The target was high-potential iron-sulfur protein isozyme 2 from Ectothiorhodospiraceae: MERLSEDDPAAQALEYRHDASSVQHPAYEEGQTCLNCLLYTDASAQDWGPCSVFPGKLVSANGWCTAWVAR

The starting binder was a nanobody (VHH): EVQLVESGGGLVQPGGSLRLSCAASGFFDSFNMMGWFRQAPGQEREFVALIITIFDSTDYSDSAKGRFTISRDNAKNTVYLQMNSLKPEDTGVYFCAAMKFRKDYDPGKDNLYWGQGTQVTVSS

Predicted structure:
Amino acid sequence: MERLSEDDPAAQALEYRHDASSVQHPAYEEGQTCLNCLLYTDASAQDWGPCSVFPGKLVSANGWCTAWVAR
Amino acid sequence: EVQLVESGGGLVQPGGSLRLSCAASGFFDSFNMMGWFRQAPGQEREFVALIITIFDSTDYSDSAKGRFTISRDNAKNTVYLQMNSLKPEDTGVYFCAAMKFRKDYDPGKDNLYWGQGTQVTVSS
């Protein structure tokens, strides 16, 4: 499966970043990452894993987007 | 206050079909995402299907793909799950989930809502 690019239109629409520590979005809270997101469907994938919001793509486990919700 | 009400669960034989419905109330805004998760006894809640309105897209778990179809009534905050070719492994409580993306909604940081669940039992 291909890795999601931060320049992908879907990634831009949801303000996805590979590294949550670089996020300055007002809704971001420290500690939120793809790894602890409900929509990251393989919680064992420590580097890159599938995300239901970006079907067919891998997202960074340390990333974040505006669709983030707690597991 | 947002409330999600699931319906359509029941007992069916293997190979049978069920149609689940989930109606959201208490908001005059549309959700950005609605979907279904399920939980079998002794197991963690697992993803089944998702519909995302801004991309007009769906995603399915490997176990649901080809057998289940998620759809939405655009006039209402209602989502459906058509489940065909049901197997005993599909047995569990099915929960509706709805979310507004964080960019548009932040009341105390809760942006994910769950229904109470509807039981699906697939057994001879």

Residues are numbered sequentially along each chain, not by an antibody convention. All structures and binding effects were computed, and would need to be confirmed by experiment.

The site lay mostly on target loops, with Ala10, Ala13 and Leu14 forming a helical part. The binder's CDR2 covered these three residues along with Ser52, Val53 and Pro55, while CDR3 met Leu14, Ala27, Glu29 and the stretch from Thr66 to Val69. CDR1 touched target Leu39, and the framework's Phe37, Phe47 and Trp114 rested against target Leu38, Thr41 and Ser52. Each step altered the best design so far, called the parent, which was replaced only when a variant improved on it.

## Step 1: L50Y

As a variant of the starting design, L50Y was predicted to be a far weaker binder. Leu50 in CDR2 had rested against target Ser52, and with tyrosine the binder could not be placed reliably. The aromatic ring may have been too bulky for this space.

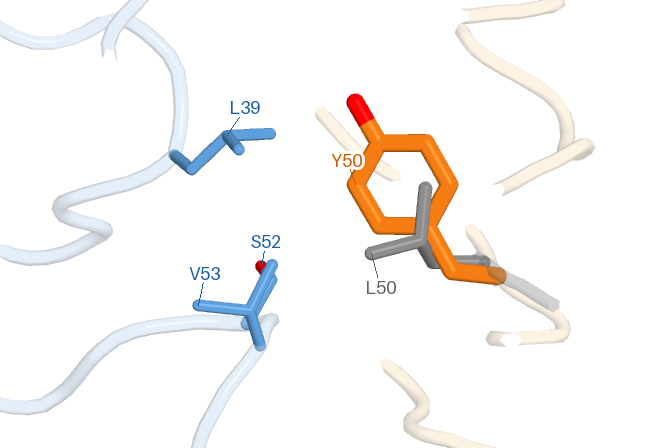
L50Y is shown with the old side chain in gray, the new in orange, and target Leu39, Ser52 and Val53 in blue. Each close-up shows one of several predicted models, with close polar atoms joined by dashes; the text follows the consensus of the predictions, so the two can differ.

## Step 2: F55R, D59S and F101R

In the model, F55R, D59S and F101R appeared to leave the binder worse at binding. Both phenylalanines had covered target Leu14, and binder Asp59 had hydrogen-bonded to target Ser52. The binder adopted a different pose, in which its Arg55 bonded to the backbone of target Thr66 and Trp68 while its Ser59 and Arg101 contributed little. Charged side chains were probably poor replacements on a nonpolar patch.

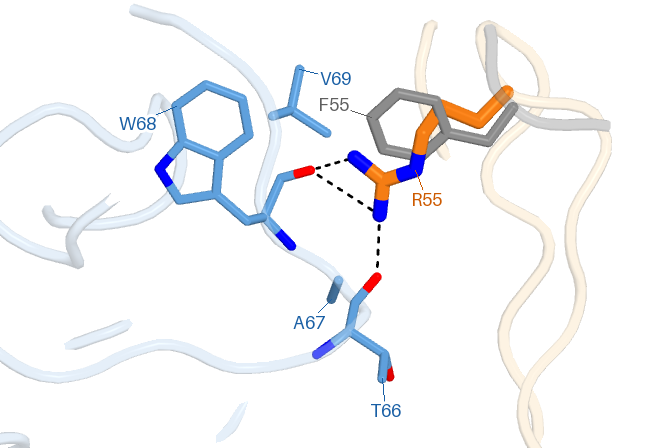
F55R is shown with target Thr66 to Val69, the old binder laid onto the new pose.

## Step 3: F55W, R102T and L112G

The prediction for F55W, R102T and L112G placed the variant far below the parent. Three separate footholds changed: Phe55 on the target's helical patch, Arg102 on target Ala27, Glu29, Thr66 and Trp68, and Leu112 on target Leu38 and Val69. No dependable pose emerged, and no single substitution could be blamed.

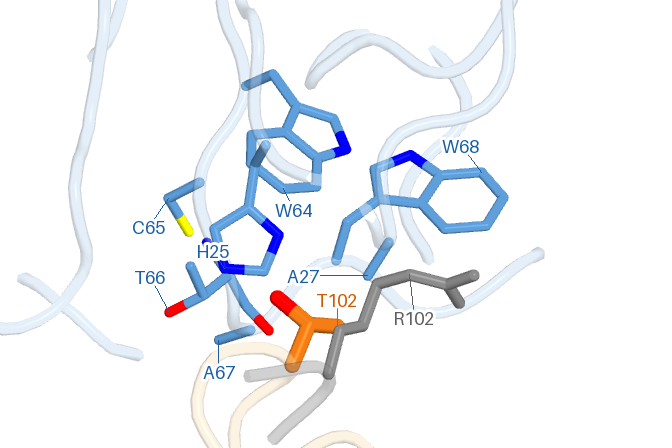
R102T is shown with target His25, Ala27 and Trp64 to Trp68.

## Step 4: T58I

T58I was predicted to make the binder tighter than the parent, and was carried forward. Both threonine and isoleucine at this CDR2 position only grazed target Pro55. Binder Leu50 gained contact with target Leu39, suggesting an indirect effect, but the local contacts did not explain the improvement.

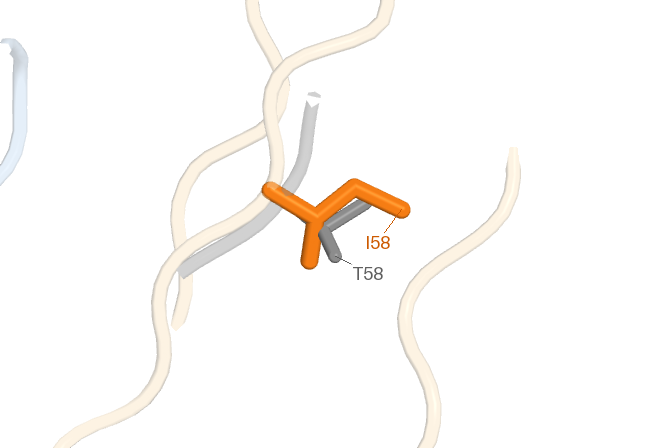
T58I is shown, with no target residue near enough to draw.

## Step 5: M33L and I54L

The model estimated that M33L with I54L greatly diminished binding. Met33 in CDR1 had lain against target Leu39 and Ala67, whereas leucine only brushed Leu39 and Val53. Binder Leu54 scarcely reached target Ala13, and binder Asn111 lost its hydrogen bond to the target's Trp68 backbone. Even exchanges among hydrophobic residues could apparently disturb the fit.

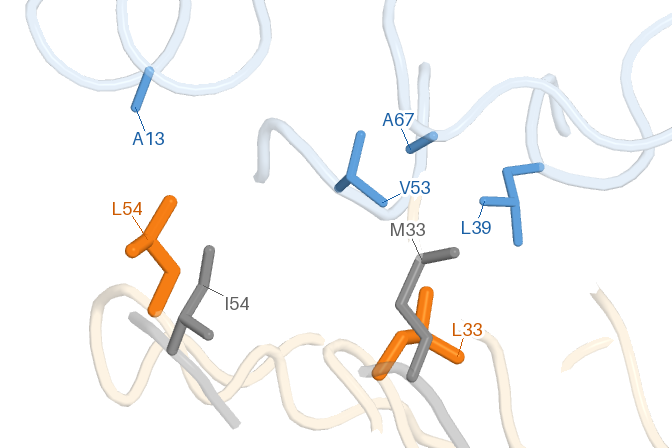
M33L and I54L are shown with target Ala13, Leu39, Val53 and Ala67.

## Step 6: F101H and R102S

The variant carrying F101H and R102S was a much weaker binder in the prediction. In CDR3, Phe101 had covered target Leu14 and Ala67, while Arg102 had hydrogen-bonded to the target backbone at Ala27 and Thr66 and formed a salt bridge with Glu29. Neither smaller, polar replacement held a lasting contact, and the pose shifted, suggesting that the original pair anchored the loop.

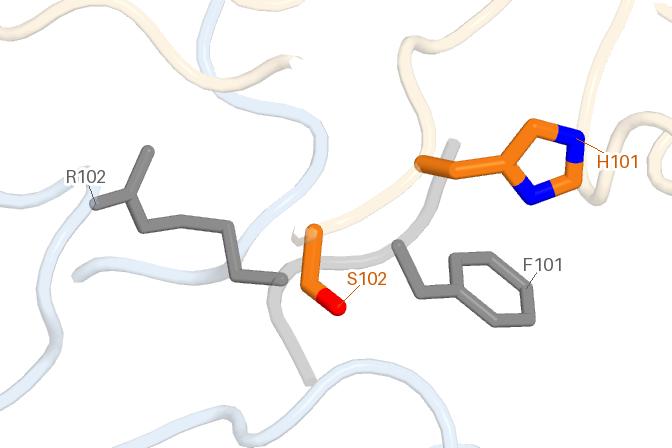
R102S and F101H are shown, the old binder laid onto the new pose, with no target residue within drawing range.

## Step 7: M33W and R102Y

As modelled, M33W and R102Y left the binder far worse at binding. Its Trp33 met target Leu39 and Val69, and its Tyr102 lay against target Glu15, His25 and Thr66. However, the arginine's polar bonds disappeared, and binder Met99 and Phe101 lost hydrophobic contacts. The new aromatic packing seemingly could not repay those losses.

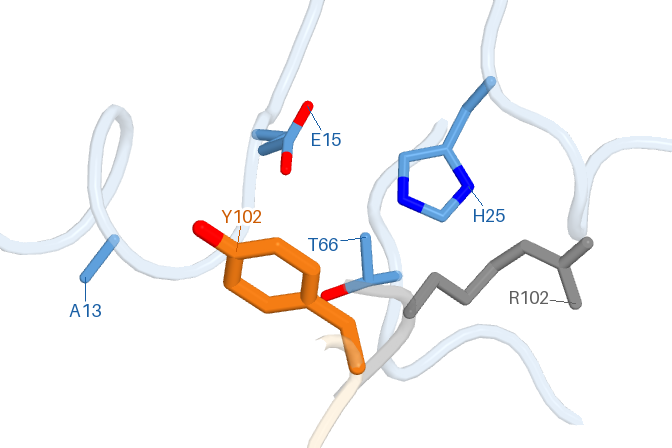
R102Y is shown with target Ala13, Glu15, His25 and Thr66, the old binder laid onto the new pose.

## Step 8: N111G

Computed binding placed N111G far below the parent. Glycine removed the hydrogen bond from Asn111 in CDR3 to the target's Trp68 backbone. Binder Leu50 and Met99 also came away from target Leu39, and binder Met33 from target Ala67. In this parent, the asparagine may have steadied the surrounding packing.

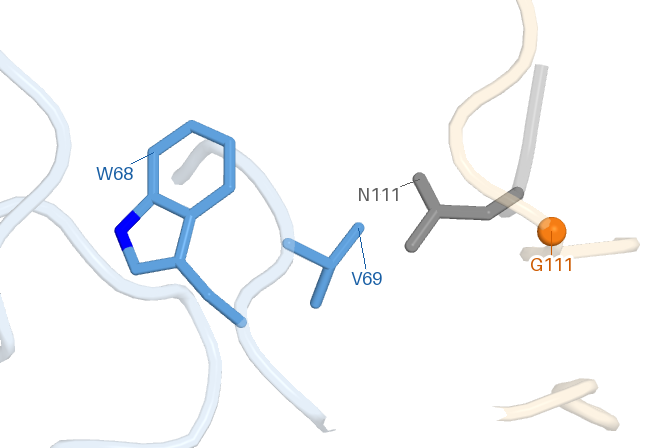
N111G is shown with target Trp68 and Val69.

## Step 9: M34I

M34I was expected to make the binder looser than the parent. Neither side chain at this CDR1 position engaged the target consistently. Binder Phe101 gained contact with target Thr66, while binder Leu50 lost target Leu39. The branched isoleucine may have altered the nanobody's internal packing, though the contacts left the cause unclear.

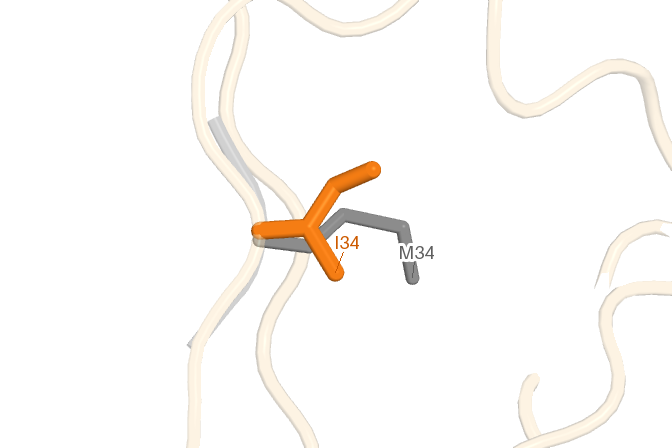
M34I is shown, with no target residue close enough to include.

## Step 10: M33D, S57N and M99R

By the model's estimate, M33D, S57N and M99R sharply diminished binding. The two methionines had together covered target Leu39, Ala67 and Val69, while binder Ser57 had been marginal. The variant had no reliable pose, plausibly because charged groups are costly to bury against such a hydrophobic surface.

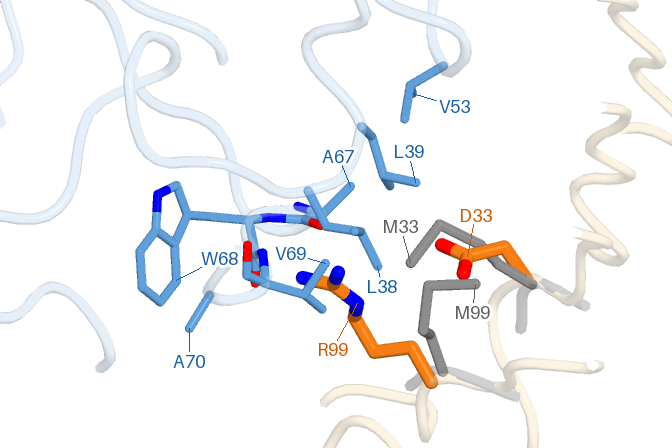
M99R and M33D are shown with target Leu38, Leu39, Val53 and Ala67 to Ala70, the variant laid onto the parent's pose.

## Step 11: M99E and Y105F

M99E with Y105F gave a far weaker predicted binder. In a shifted pose, binder Glu99 touched target Ala67 instead of Leu39 and Val69, and binder Phe105 settled on target Pro26. Contacts with target Thr41 and Leu14 were also lost. As in the previous step, a charge at position 99 was a plausible cause.

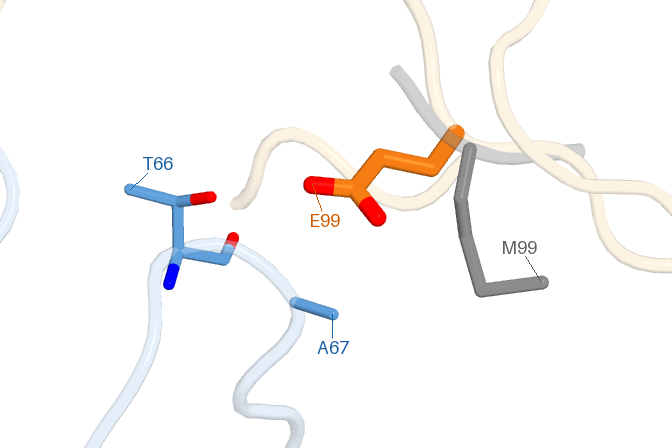
M99E is shown with target Thr66 and Ala67, the old binder laid onto the new pose.

## Step 12: M99L and K103D

In the model, M99L and K103D appeared to worsen binding. Binder Leu99 kept target Val69 but lost Leu39, and binder Asp103, like the lysine, only skimmed target Ala27. The binder's Leu50 and Leu112 also lost hold of target Leu39 and Leu38, respectively. Leucine may have lacked methionine's reach and flexibility.

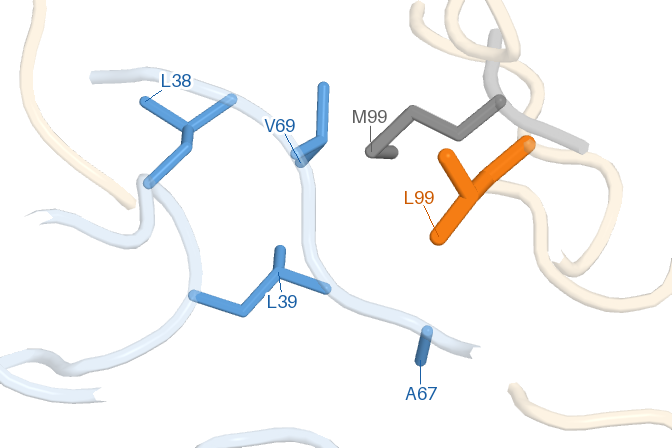
M99L is shown with target Leu38, Leu39, Ala67 and Val69.

## Step 13: K103D and L112V

The prediction placed K103D with L112V above the parent, and both were carried forward. In CDR3, Asp103 now lay against target Thr66, and the smaller Val112 kept target Val69 while releasing Leu38. Binder Leu50 gained target Val53. The contrast with step 12 suggested that K103D was at least tolerated, but neither substitution was tested alone.

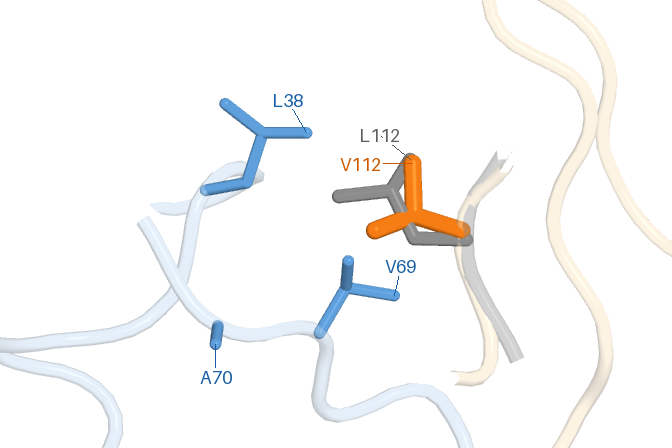
L112V is shown with target Leu38, Val69 and Ala70.

## Step 14: L50N, F55E and D104P

L50N, F55E and D104P were predicted to loosen binding relative to the new parent. Binder Asn50 hydrogen-bonded to target Ser52, and binder Pro104 met target His25 and Pro26. However, Glu55 gave up the phenylalanine's contact with target Ala13 and Leu14, and binder Arg102 lost its bonds to target Ala27 and Glu29, though it gained one to Trp68. Uncovering the nonpolar helical patch may have outweighed the gains.

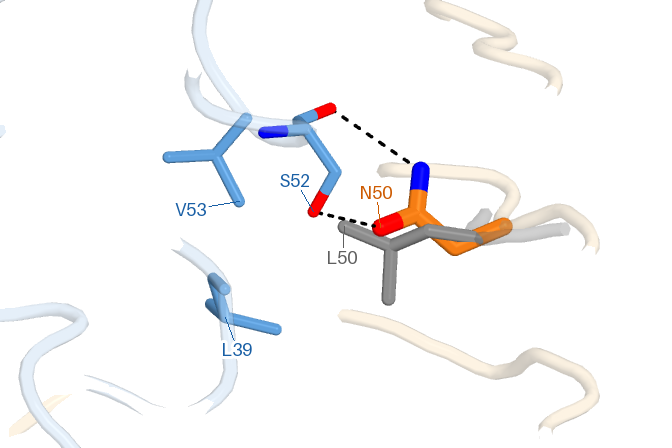
L50N is shown with target Leu39, Ser52 and Val53.

## Step 15: M33H, R102Y and N111F

The model estimated that M33H, R102Y and N111F greatly reduced binding. The pose shifted, and binder His33 made only glancing contacts. The binder's Tyr102 and Phe111 both lay near target Ala27, without the hydrogen bonds their predecessors had made to the target backbone. Tyrosine again seemed a poor substitute for arginine's long, hydrogen-donating side chain.

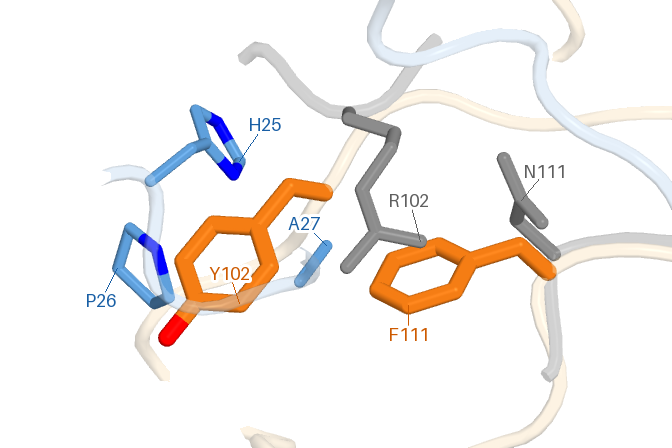
R102Y and N111F are shown with target His25, Pro26 and Ala27, the old binder laid onto the new pose.

## Step 16: S57T and M99I

As a variant of the parent, S57T with M99I was computed to be a weaker binder. Its Ile99 still met target Leu39 and Val69, its Thr57 made no lasting contact, and its Leu50 lost target Val53. These small changes explained little, although a branched residue at position 99 had also accompanied the decline in step 12.

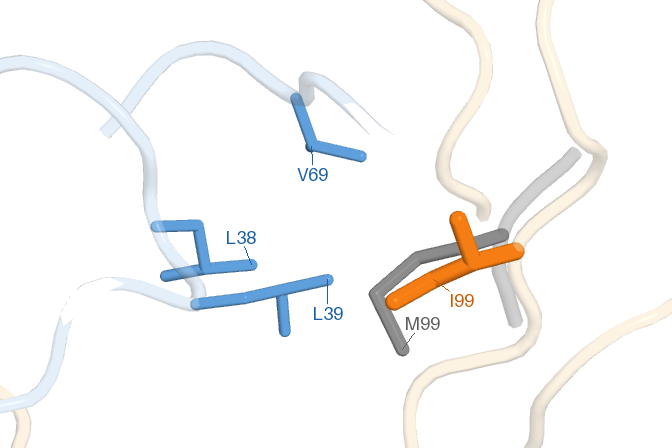
M99I is shown with target Leu38, Leu39 and Val69.

## Step 17: K100R

In the model, K100R left the binder about as good at binding as before, and the parent was retained. Neither residue at this CDR3 position held on to the target, and the positive charge was conserved, which probably accounted for the indifference.

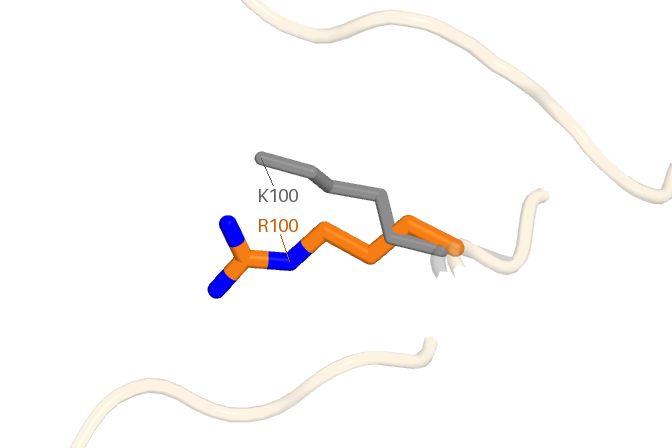
K100R is shown, with no target residue near enough to draw.

## Step 18: L50N, S57T and N111G

Predicted binding placed L50N, S57T and N111G together above the parent, and all three were kept. In CDR2, Asn50 hydrogen-bonded to target Ser52 and Thr57 lay against target Pro55. Binder Gly111 lacked the bond to target Trp68, and the binder's Met33 and Met99 withdrew from target Leu39. In exchange, its Phe55 gained target Ala10, and its Arg102 and Pro107 closed on target Ala27. Each substitution had earlier appeared in a poorer variant, N111G on its own, so their value apparently depended on the surrounding sequence.

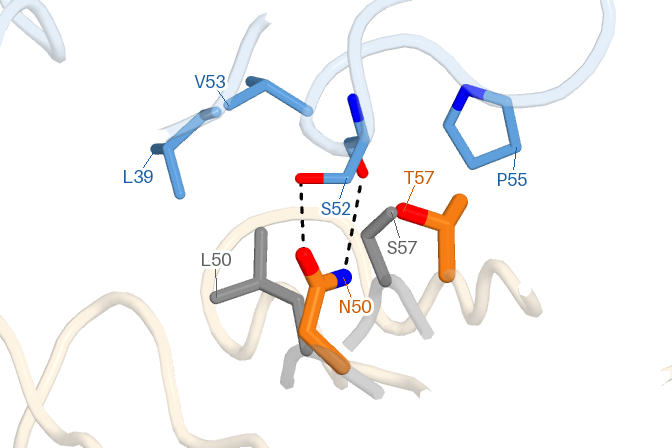
L50N and S57T are shown with target Leu39, Ser52, Val53 and Pro55.

## The resulting design and the target's preferences

The best design carried L50N, S57T, T58I, K103D, N111G and L112V: EVQLVESGGGLVQPGGSLRLSCAASGFFDSFNMMGWFRQAPGQEREFVANIITIFDTIDYSDSAKGRFTISRDNAKNTVYLQMNSLKPEDTGVYFCAAMKFRDDYDPGKDGVYWGQGTQVTVSS

It was predicted to bind far better than the starting nanobody, and its interface was modelled with confidence.

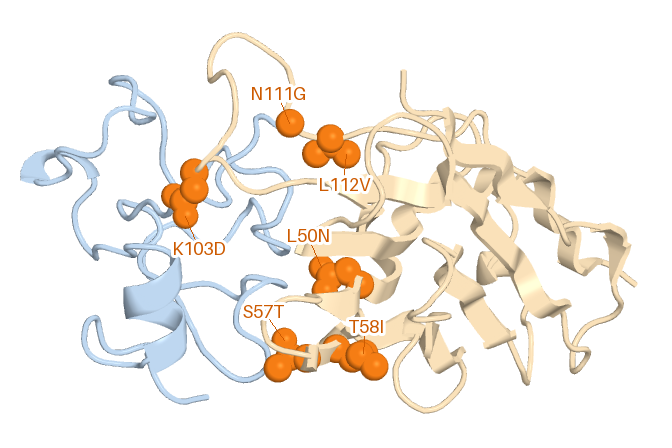
The whole final complex is shown with the target in pale blue, the binder in pale orange, and the substituted side chains as orange spheres.

The predictions favored a binder that covered the target's nonpolar patches with hydrophobic side chains. The binder's aromatic Phe55 and Phe101 lay around target Leu14, its flexible Met99 over target Ala67 and Val69, its compact Val112 against target Leu38 and Val69, and its Ile52 on target Val53. The framework aromatics Phe37, Phe47 and Trp114 completed this surface. Polar groups were favored where they had partners, notably binder Arg102 reaching the target backbone and, alongside Thr57 and Gly111, binder Asn50 bonding to target Ser52.

The predictions argued against a bulky ring at binder position 50, charge at 33, 55, 99 or 101, and the tested replacements of Met33, Met34, Met99 and Arg102, although most of this evidence came from combined substitutions. They also disfavored removing the Asn111 side chain alone. The favored route kept the aromatic contacts, methionines and Arg102 intact and adjusted their neighbors with small or medium-sized residues.